# Exploring a minibinder for a Methanocella acetyltransferase domain

The target is a BioF2-like acetyltransferase domain-containing protein from Methanocella paludicola, possibly represented here by just one domain.

Target sequence: MKIMPILLKYKEIWFSDHLYDVRGYDCVIFRNCDKMMEWPGFRRSESTTIIMDLSKSEQELWKDMSETNCRKPINRAKKMKVTIKVNQHYEEFSEINRAFRKEKGLARWDPSIDFMKKYGTLFVTEYNGEILSGLFCLSDERTMMQLITSSKRLESSNEKKKEIANANKLMIWESIIYAKRTGMKIYDWGGYYTGEVRDIQKERINVFKRSFGGEIVTRYNYHKDYSLPMKLVKAMESIIKIKV

The site comprises the target's N-terminal strands and nearby helices and loops. In the starting model, a 93-residue minibinder pairs its first strand with the target's backbone there.

Starting binder: MEREPEYRLVLFYESGGRGSYVTADLRPLYSPEKKRVEFDVTIRDADGKTLRVFRKIVPAESPDEFARPLAEAVAAAFAVAVGLIRAAAAADN

Structure prediction before any mutation:
Amino acid sequence: MKIMPILLKYKEIWFSDHLYDVRGYDCVIFRNCDKMMEWPGFRRSESTTIIMDLSKSEQELWKDMSETNCRKPINRAKKMKVTIKVNQHYEEFSEINRAFRKEKGLARWDPSIDFMKKYGTLFVTEYNGEILSGLFCLSDERTMMQLITSSKRLESSNEKKKEIANANKLMIWESIIYAKRTGMKIYDWGGYYTGEVRDIQKERINVFKRSFGGEIVTRYNYHKDYSLPMKLVKAMESIIKIKV
Amino acid sequence: MEREPEYRLVLFYESGGRGSYVTADLRPLYSPEKKRVEFDVTIRDADGKTLRVFRKIVPAESPDEFARPLAEAVAAAFAVAVGLIRAAAAADN
């Protein structure tokens, strides 16, 4: 069997409000931009997500949520004395995420603690001294975007599953408020399924995300290829995909 | 937000007269407290399906010289990816 390896170096930039060239890379990729932008040689692709405009007041954000699916469970979690910890319990979250990955397959990324500290914000739920779930978001001064959610629900009793569900709603609300109070502009739900193939599970996730309010919007990704190896690789990939 | 430089190893191969490829994305992060580079590696098939995720840890005294840690991580990613290609080729026969 003949195998031809090609190594490419690329720069990945998230949440940028402008496009620019970089030097010393085979390509540059701009991810999850909120603006349609133009710059010579960049190609654009689109994805769909739900965003929340954090310029809205906390009261407006609260009222935008479903009473039955969001506000009542959030209040129930508060009454149960669930607490939300921020940028704590990384080891516990990593253990939960690894167990969740095992039950769902090995495809999910298990980011290192150092990565999470450098590039984002971690929220965890605590109830009766136990960490039940977590949400890791990529974040900068402008945007908080959900990336990984994991919980102990898969190995839990029906009663504990209900506790985790309420705790997760509070965690999400607290993450929105945290982003607003730290001066961020956008809270991004990390995606919205629009595929032509019916997928009941992804559609249920869409309903869950919509229950918190927010707006379905287009996000923009951009890339520019600089080097001949990069251009050759893309040409070869395209030929293979067409014949498939 | 800018991230550390990232690397993609693309392995083109032919099996049963059909061309295909896998990609291994290597995401380095230097840890000064632990004096090491952590490479998060994700291997995907041509359809974008994740085949394998792992972490390669390489000792490094400083972030300034990166060539040896990168070479070790690429070698590890290559070995895993080749194993996956050969397993896929065997299943097709």

All structures are computed, and each verdict on binding is a prediction from a modeled interface, with nothing measured. Each step places mutations in the parent, the best binder so far.

## Step 1: V10A and Y21R

Problem: What happens when one binder strand loses bulk and its neighbor gains charge?

Solution: V10A with Y21R ranks about the same. Ala10 keeps its backbone hydrogen bond but loses side-chain contact with target Val233. Arg21 exchanges target Ile240 for Ile242 and forms a salt bridge with Glu237, possibly offsetting the loss.

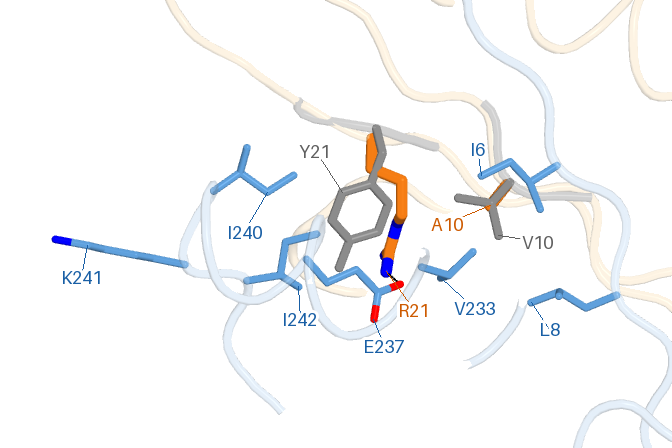
V10A and Y21R near target Val233 and Glu237, with old side chains gray, new ones orange and target residues blue. The close-ups each come from a single predicted structure, whose polar contacts are dashed; the text follows the consensus of the predictions, so the two can differ.

## Step 2: S20I and L29F

Problem: How do larger hydrophobic residues fare on the binder's second strand?

Solution: S20I with L29F leaves the rank essentially unchanged. Ile20, like serine, only grazes target Ile240. Phe29 reaches beyond target Asp114 and Phe115 to Lys118 and Tyr119, without evident benefit.

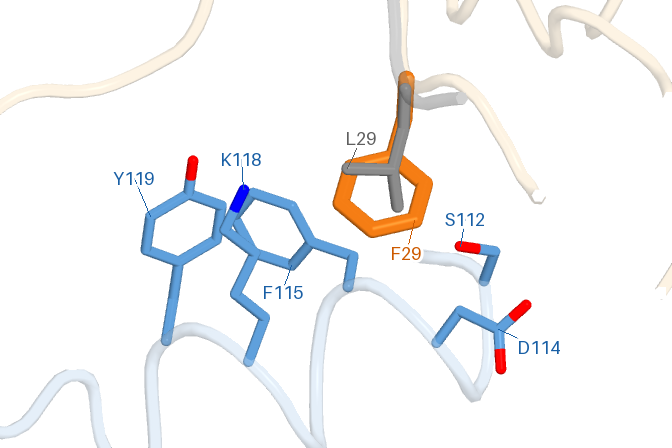
L29F with target Asp114, Phe115, Lys118 and Tyr119.

## Step 3: R8E and Y21F

Problem: What follows from reversing a charge and removing a hydroxyl?

Solution: R8E with Y21F ranks far worse. In the parent, Arg8 lies against target Tyr10, and Tyr21 against target Glu237 and Ile240. The variant has no reliable pose, so contacts cannot explain the drop.

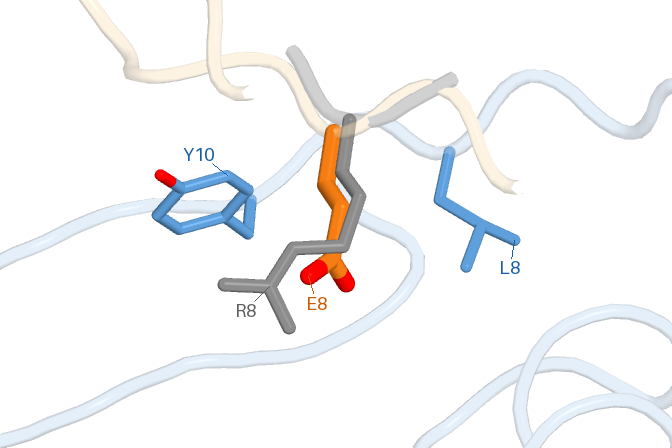
R8E, overlaid on the parent's pose, with target Leu8 and Tyr10.

## Step 4: Y7R and A46L

Problem: What about an arginine in the first strand and a leucine in a loop?

Solution: Y7R with A46L is expected to reduce affinity sharply. The parent's Tyr7 rests on target Lys9, while Ala46 hardly reaches target Lys241. Arginine might repel Lys9, but no trustworthy pose emerges to check this.

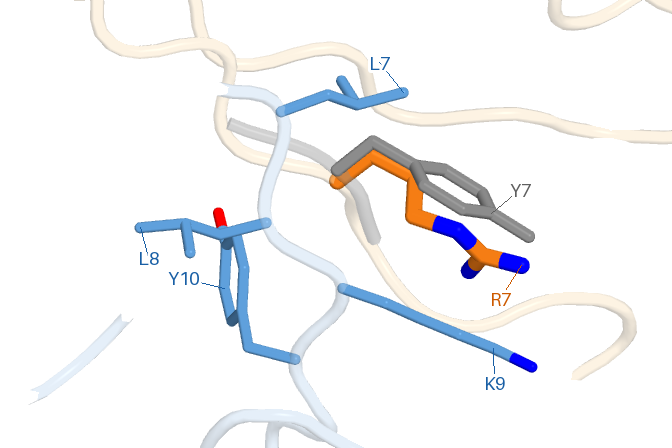
Y7R, overlaid on the parent's pose, with target Leu7 through Tyr10.

## Step 5: R3H and F12L

Problem: How does the binder respond to smaller residues at either end of the pairing segment?

Solution: R3H with F12L ranks level with the parent. His3 lacks the salt bridge to target Glu12 but stays against Trp14, Phe115 and Tyr119. Leu12 retains target Met4 and Met236 while losing Ile6, Val233, Glu237 and Ile240. The backbone hydrogen bonds survive, which may explain the tolerance.

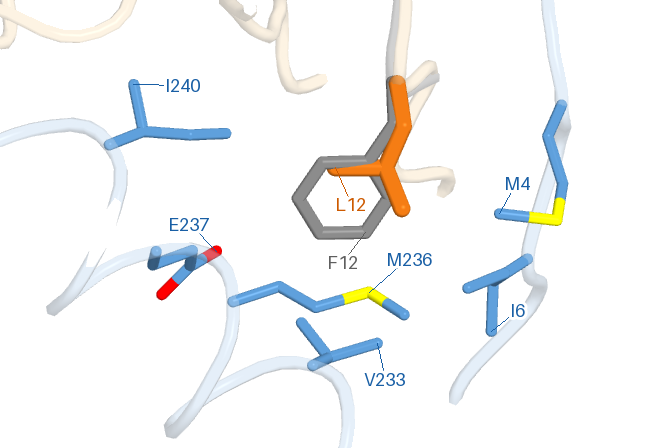
F12L with target Met4, Ile6, Met236 and Ile240.

## Step 6: E6R and G19L

Problem: What comes of a charge reversal in the first strand and a new side chain in the second?

Solution: E6R with G19L ranks better and becomes the parent. Glu6 sits near target Glu12, a like charge. Arg6 forms a salt bridge there instead, though it loses a side-chain hydrogen bond to target Tyr10 and approaches Arg31. Binder Arg27 also pairs with Glu12, and Leu19 covers target Ile240, which glycine scarcely reaches. Charge matching, hydrophobic packing or both could be responsible.

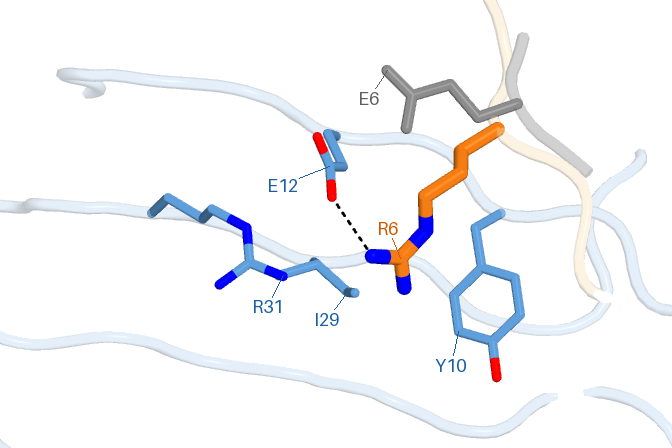
E6R with target Tyr10, Glu12 and Arg31.

## Step 7: R3L and L29I

Problem: How do branched hydrophobic residues fare around target Phe115?

Solution: R3L with L29I is expected to enhance affinity, and both mutations carry forward. Leu3, in the N-terminal loop, gives up the salt bridge to target Glu12 but keeps its backbone bonds and nestles against Trp14, Phe115 and Tyr119. These aromatic rings plausibly prefer an uncharged neighbor. Ile29 keeps leucine's contacts with target Asp114 and Phe115.

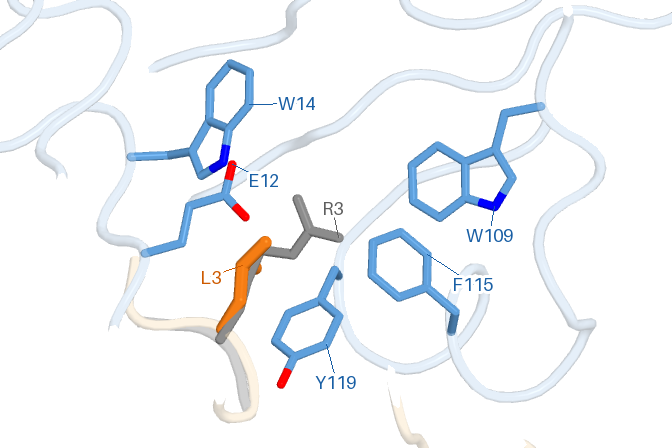
R3L with target Glu12, Trp14, Phe115 and Tyr119.

## Step 8: I29V and V53Y

Problem: What if the second strand sheds a carbon and the fourth gains a ring?

Solution: I29V with V53Y makes no clear difference to the rank. Val29 preserves contact with target Asp114 and Phe115. Tyr53 hydrogen-bonds to the backbone of target Asp110, beyond valine's reach, without a net gain.

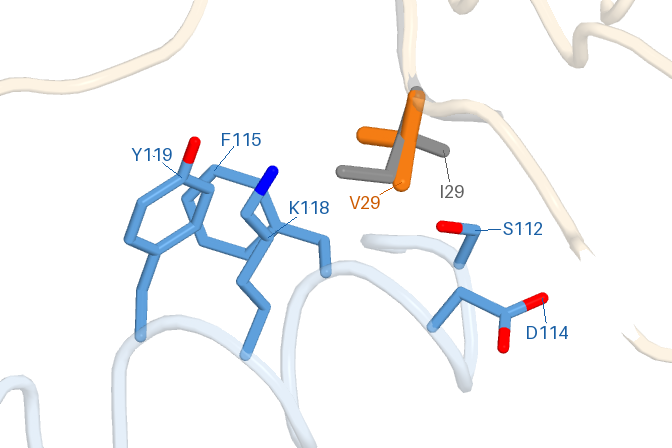
I29V with target Asp114 and Phe115.

## Step 9: L3R and I29V

Problem: What happens when arginine returns to binder position 3 alongside Val29?

Solution: L3R with I29V ranks worse. Arg3 regains the salt bridge to target Glu12 but loses backbone bonds to Lys11 and Glu12, while Val29 keeps isoleucine's contacts. Since step 8 tolerates Val29, arginine is the likelier cause.

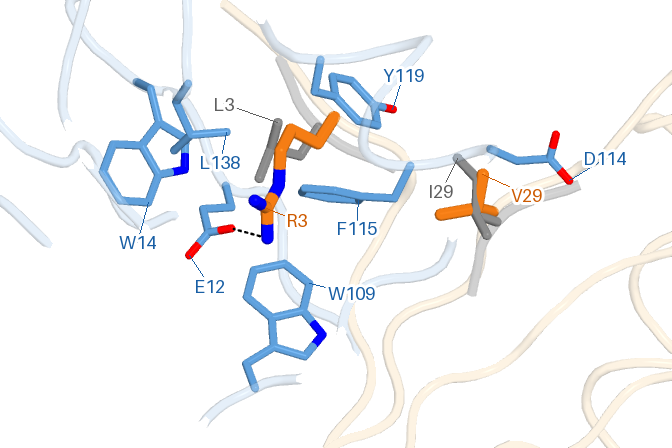
L3R and I29V with target Glu12, Trp14, Phe115 and Tyr119.

## Step 10: F12Y and D40A

Problem: How does adding one polar group and deleting another play out?

Solution: F12Y with D40A ranks alongside the parent. Tyr12 stays against target Met4, Ile6, Met236 and Ile240 but leaves Val233 and Glu237. Ala40, on the third strand, loses the hydrogen bond to target Trp109. A new salt bridge from binder Arg55 to target Asp110 may compensate.

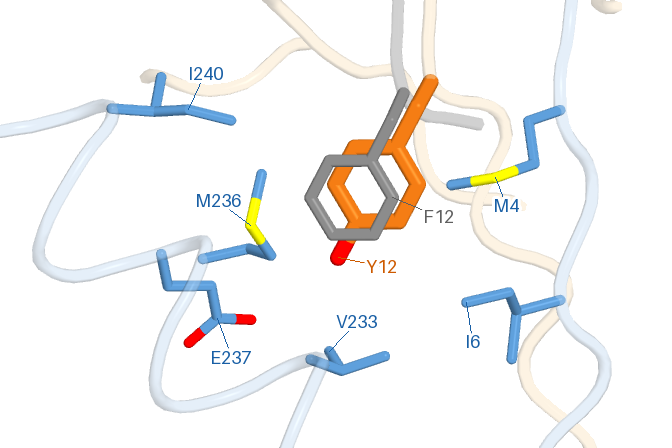
F12Y with target Met4, Ile6, Met236 and Ile240.

## Step 11: L19A and E38D

Problem: What does shortening side chains on the second and third strands do?

Solution: L19A with E38D is expected to leave affinity similar. Ala19 still meets target Ile240, suggesting that leucine's bulk is unnecessary. Asp38, like glutamate, leaves a negative charge near target Asp114.

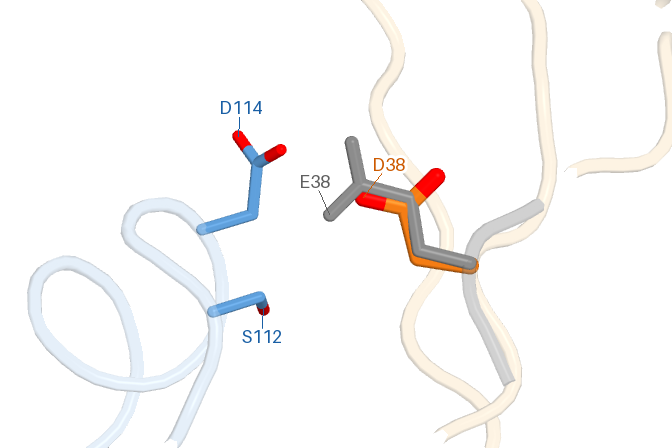
E38D with target Ser112 and Asp114.

## Step 12: R8E and F12L

Problem: How do these previously tried mutations behave together?

Solution: R8E with F12L ranks about even. Glu8 keeps the backbone pairing and hydrogen-bonds to target Tyr10, despite nearing Glu237. Leu12 again retreats to target Met4 and Met236. The drop in step 3 may therefore reflect Y21F, that combination or the different parent.

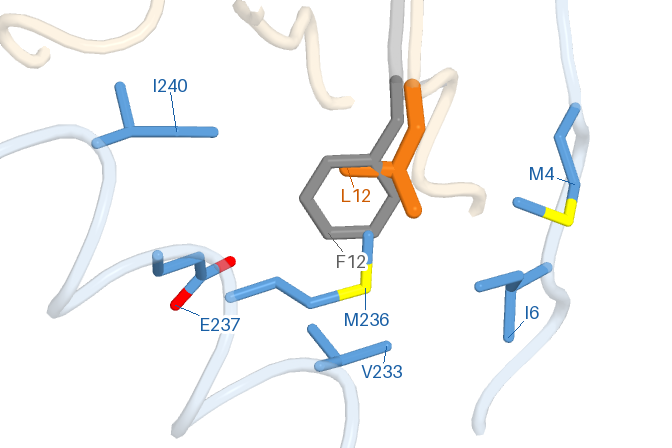
F12L with target Met4, Val233, Met236 and Glu237.

## Step 13: L3V and V82L

Problem: What if the N-terminal loop loses a carbon and the binder's helix gains one?

Solution: With L3V and V82L, the rank holds steady. Val3 loses target Phe115 but retains Trp14, Tyr119 and its backbone bonds, so a smaller hydrophobic residue seems sufficient. Leu82 touches target Ile3, as valine does.

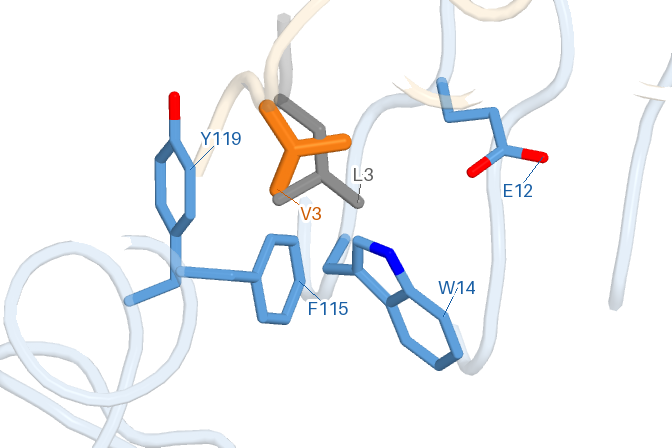
L3V with target Trp14, Phe115 and Tyr119.

## Step 14: M1V and E2P

Problem: How does the binder take to new residues at its tip?

Solution: M1V with E2P ranks much like the parent. Val1 keeps the backbone bond to target Trp14 but loses Phe15 and Leu138. Pro2 forfeits the salt bridge to target Lys11 and the hydrogen bond to Tyr20. These side-chain contacts appear dispensable.

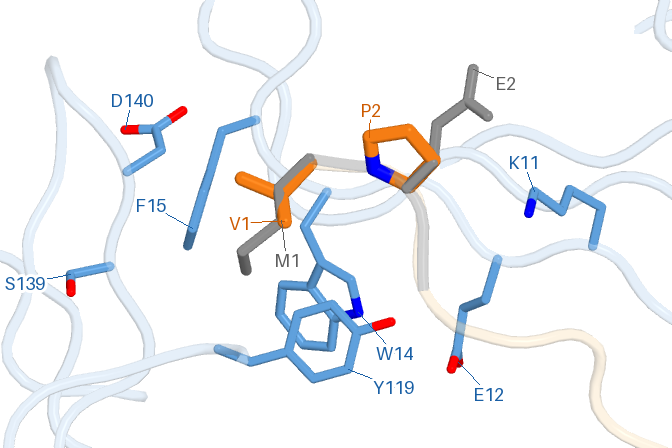
M1V and E2P with target Lys11, Trp14 and Phe15.

## Step 15: M1T and L9E

Problem: What is the effect of polar residues at the tip and in the first strand?

Solution: M1T with L9E is expected to reduce affinity. Thr1 hydrogen-bonds to target Asp140 and loses Phe15 and Leu138, a loss tolerated with Val1. Glu9 leaves target Leu7 for Pro5. Placing a charge on this hydrophobic surface is a plausible cause, though threonine may contribute.

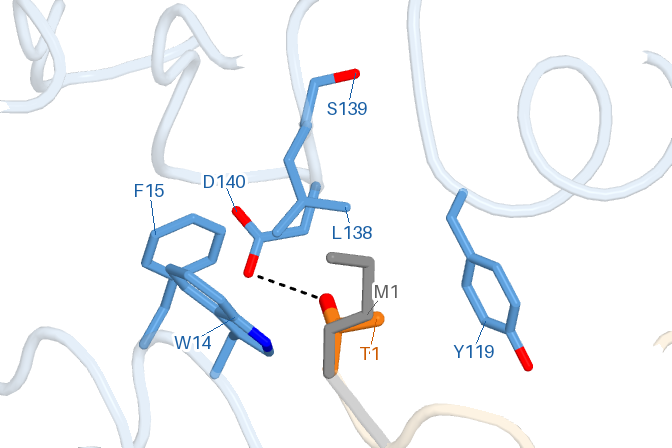
M1T with target Phe15, Leu138 and Asp140.

## Step 16: L11E and E14M

Problem: What if a negative charge moves along the first strand?

Solution: L11E with E14M has little effect on the rank. Glu11 touches target Pro5 where leucine touches Ile3. Met14, like glutamate, merely brushes target Met1 and Lys2. The contacts do not reveal why glutamate fares differently here than in step 15.

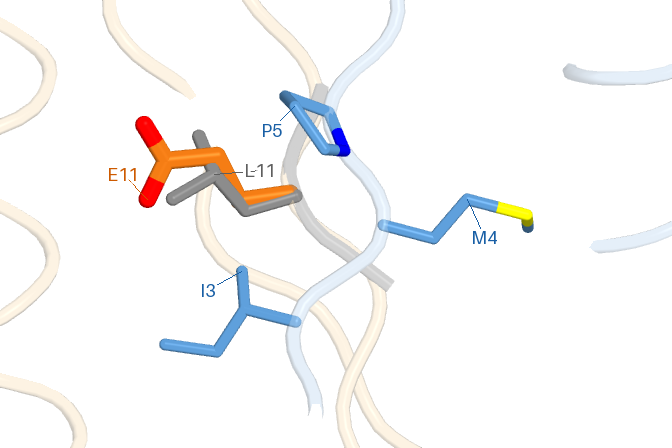
L11E with target Ile3, Met4 and Pro5.

## Step 17: L3R and L9F

Problem: How does Arg3 fare with an aromatic residue in the first strand?

Solution: L3R with L9F ranks worse. Phe9 keeps target Leu7 and adds Pro5. Arg3 forms its salt bridge to target Glu12 with its backbone bonds intact, so broken pairing cannot be the general explanation. Alongside steps 7 and 9, this suggests that charge suits the aromatic patch poorly, although Arg3 is never tested alone.

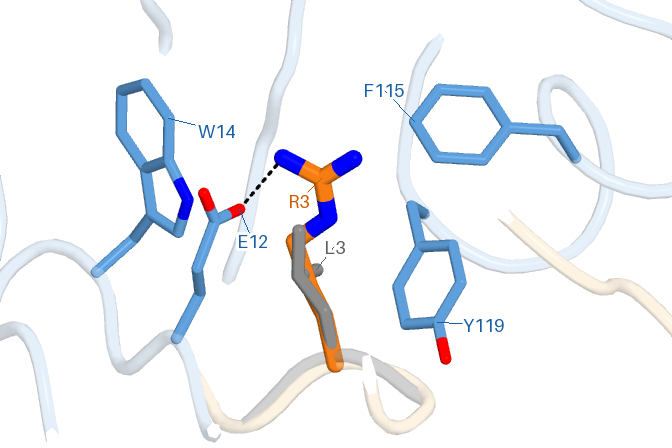
L3R with target Glu12, Trp14, Phe115 and Tyr119.

## What does this target want from a binder?

The best design comes from step 7 and carries R3L, E6R, G19L and L29I. It ranks far better than the start, with a confidently predicted interface.

Final binder: MELEPRYRLVLFYESGGRLSYVTADLRPIYSPEKKRVEFDVTIRDADGKTLRVFRKIVPAESPDEFARPLAEAVAAAFAVAVGLIRAAAAADN

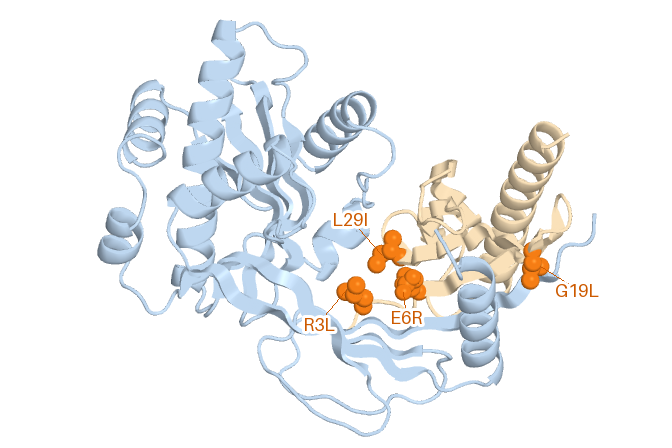
The final complex, with the target pale blue, the binder pale orange and mutated side chains as orange spheres.

The predictions favor a binder that pairs its backbone along target Met4 to Trp14, using positions 1, 3, 6, 8, 10 and 12. Position 3 does best with leucine or valine against target Trp14 and Tyr119. Arginine at position 6 with leucine at 19 is favored, although alanine also serves at 19. In the final model, binder Arg27 supplies the salt bridge to target Glu12, so Arg6 may help mainly by removing a negative charge.

Binder positions 12 and 29 accept several hydrophobic residues, facing target Met236 and Phe115 respectively. Keeping binder Tyr7, Leu9 and Tyr21 is the cautious choice, though Arg21 is tolerated. The predictions argue against arginine at position 3, and against the pairs R8E with Y21F, Y7R with A46L, and M1T with L9E. Extra contacts alone do not reliably improve predicted affinity.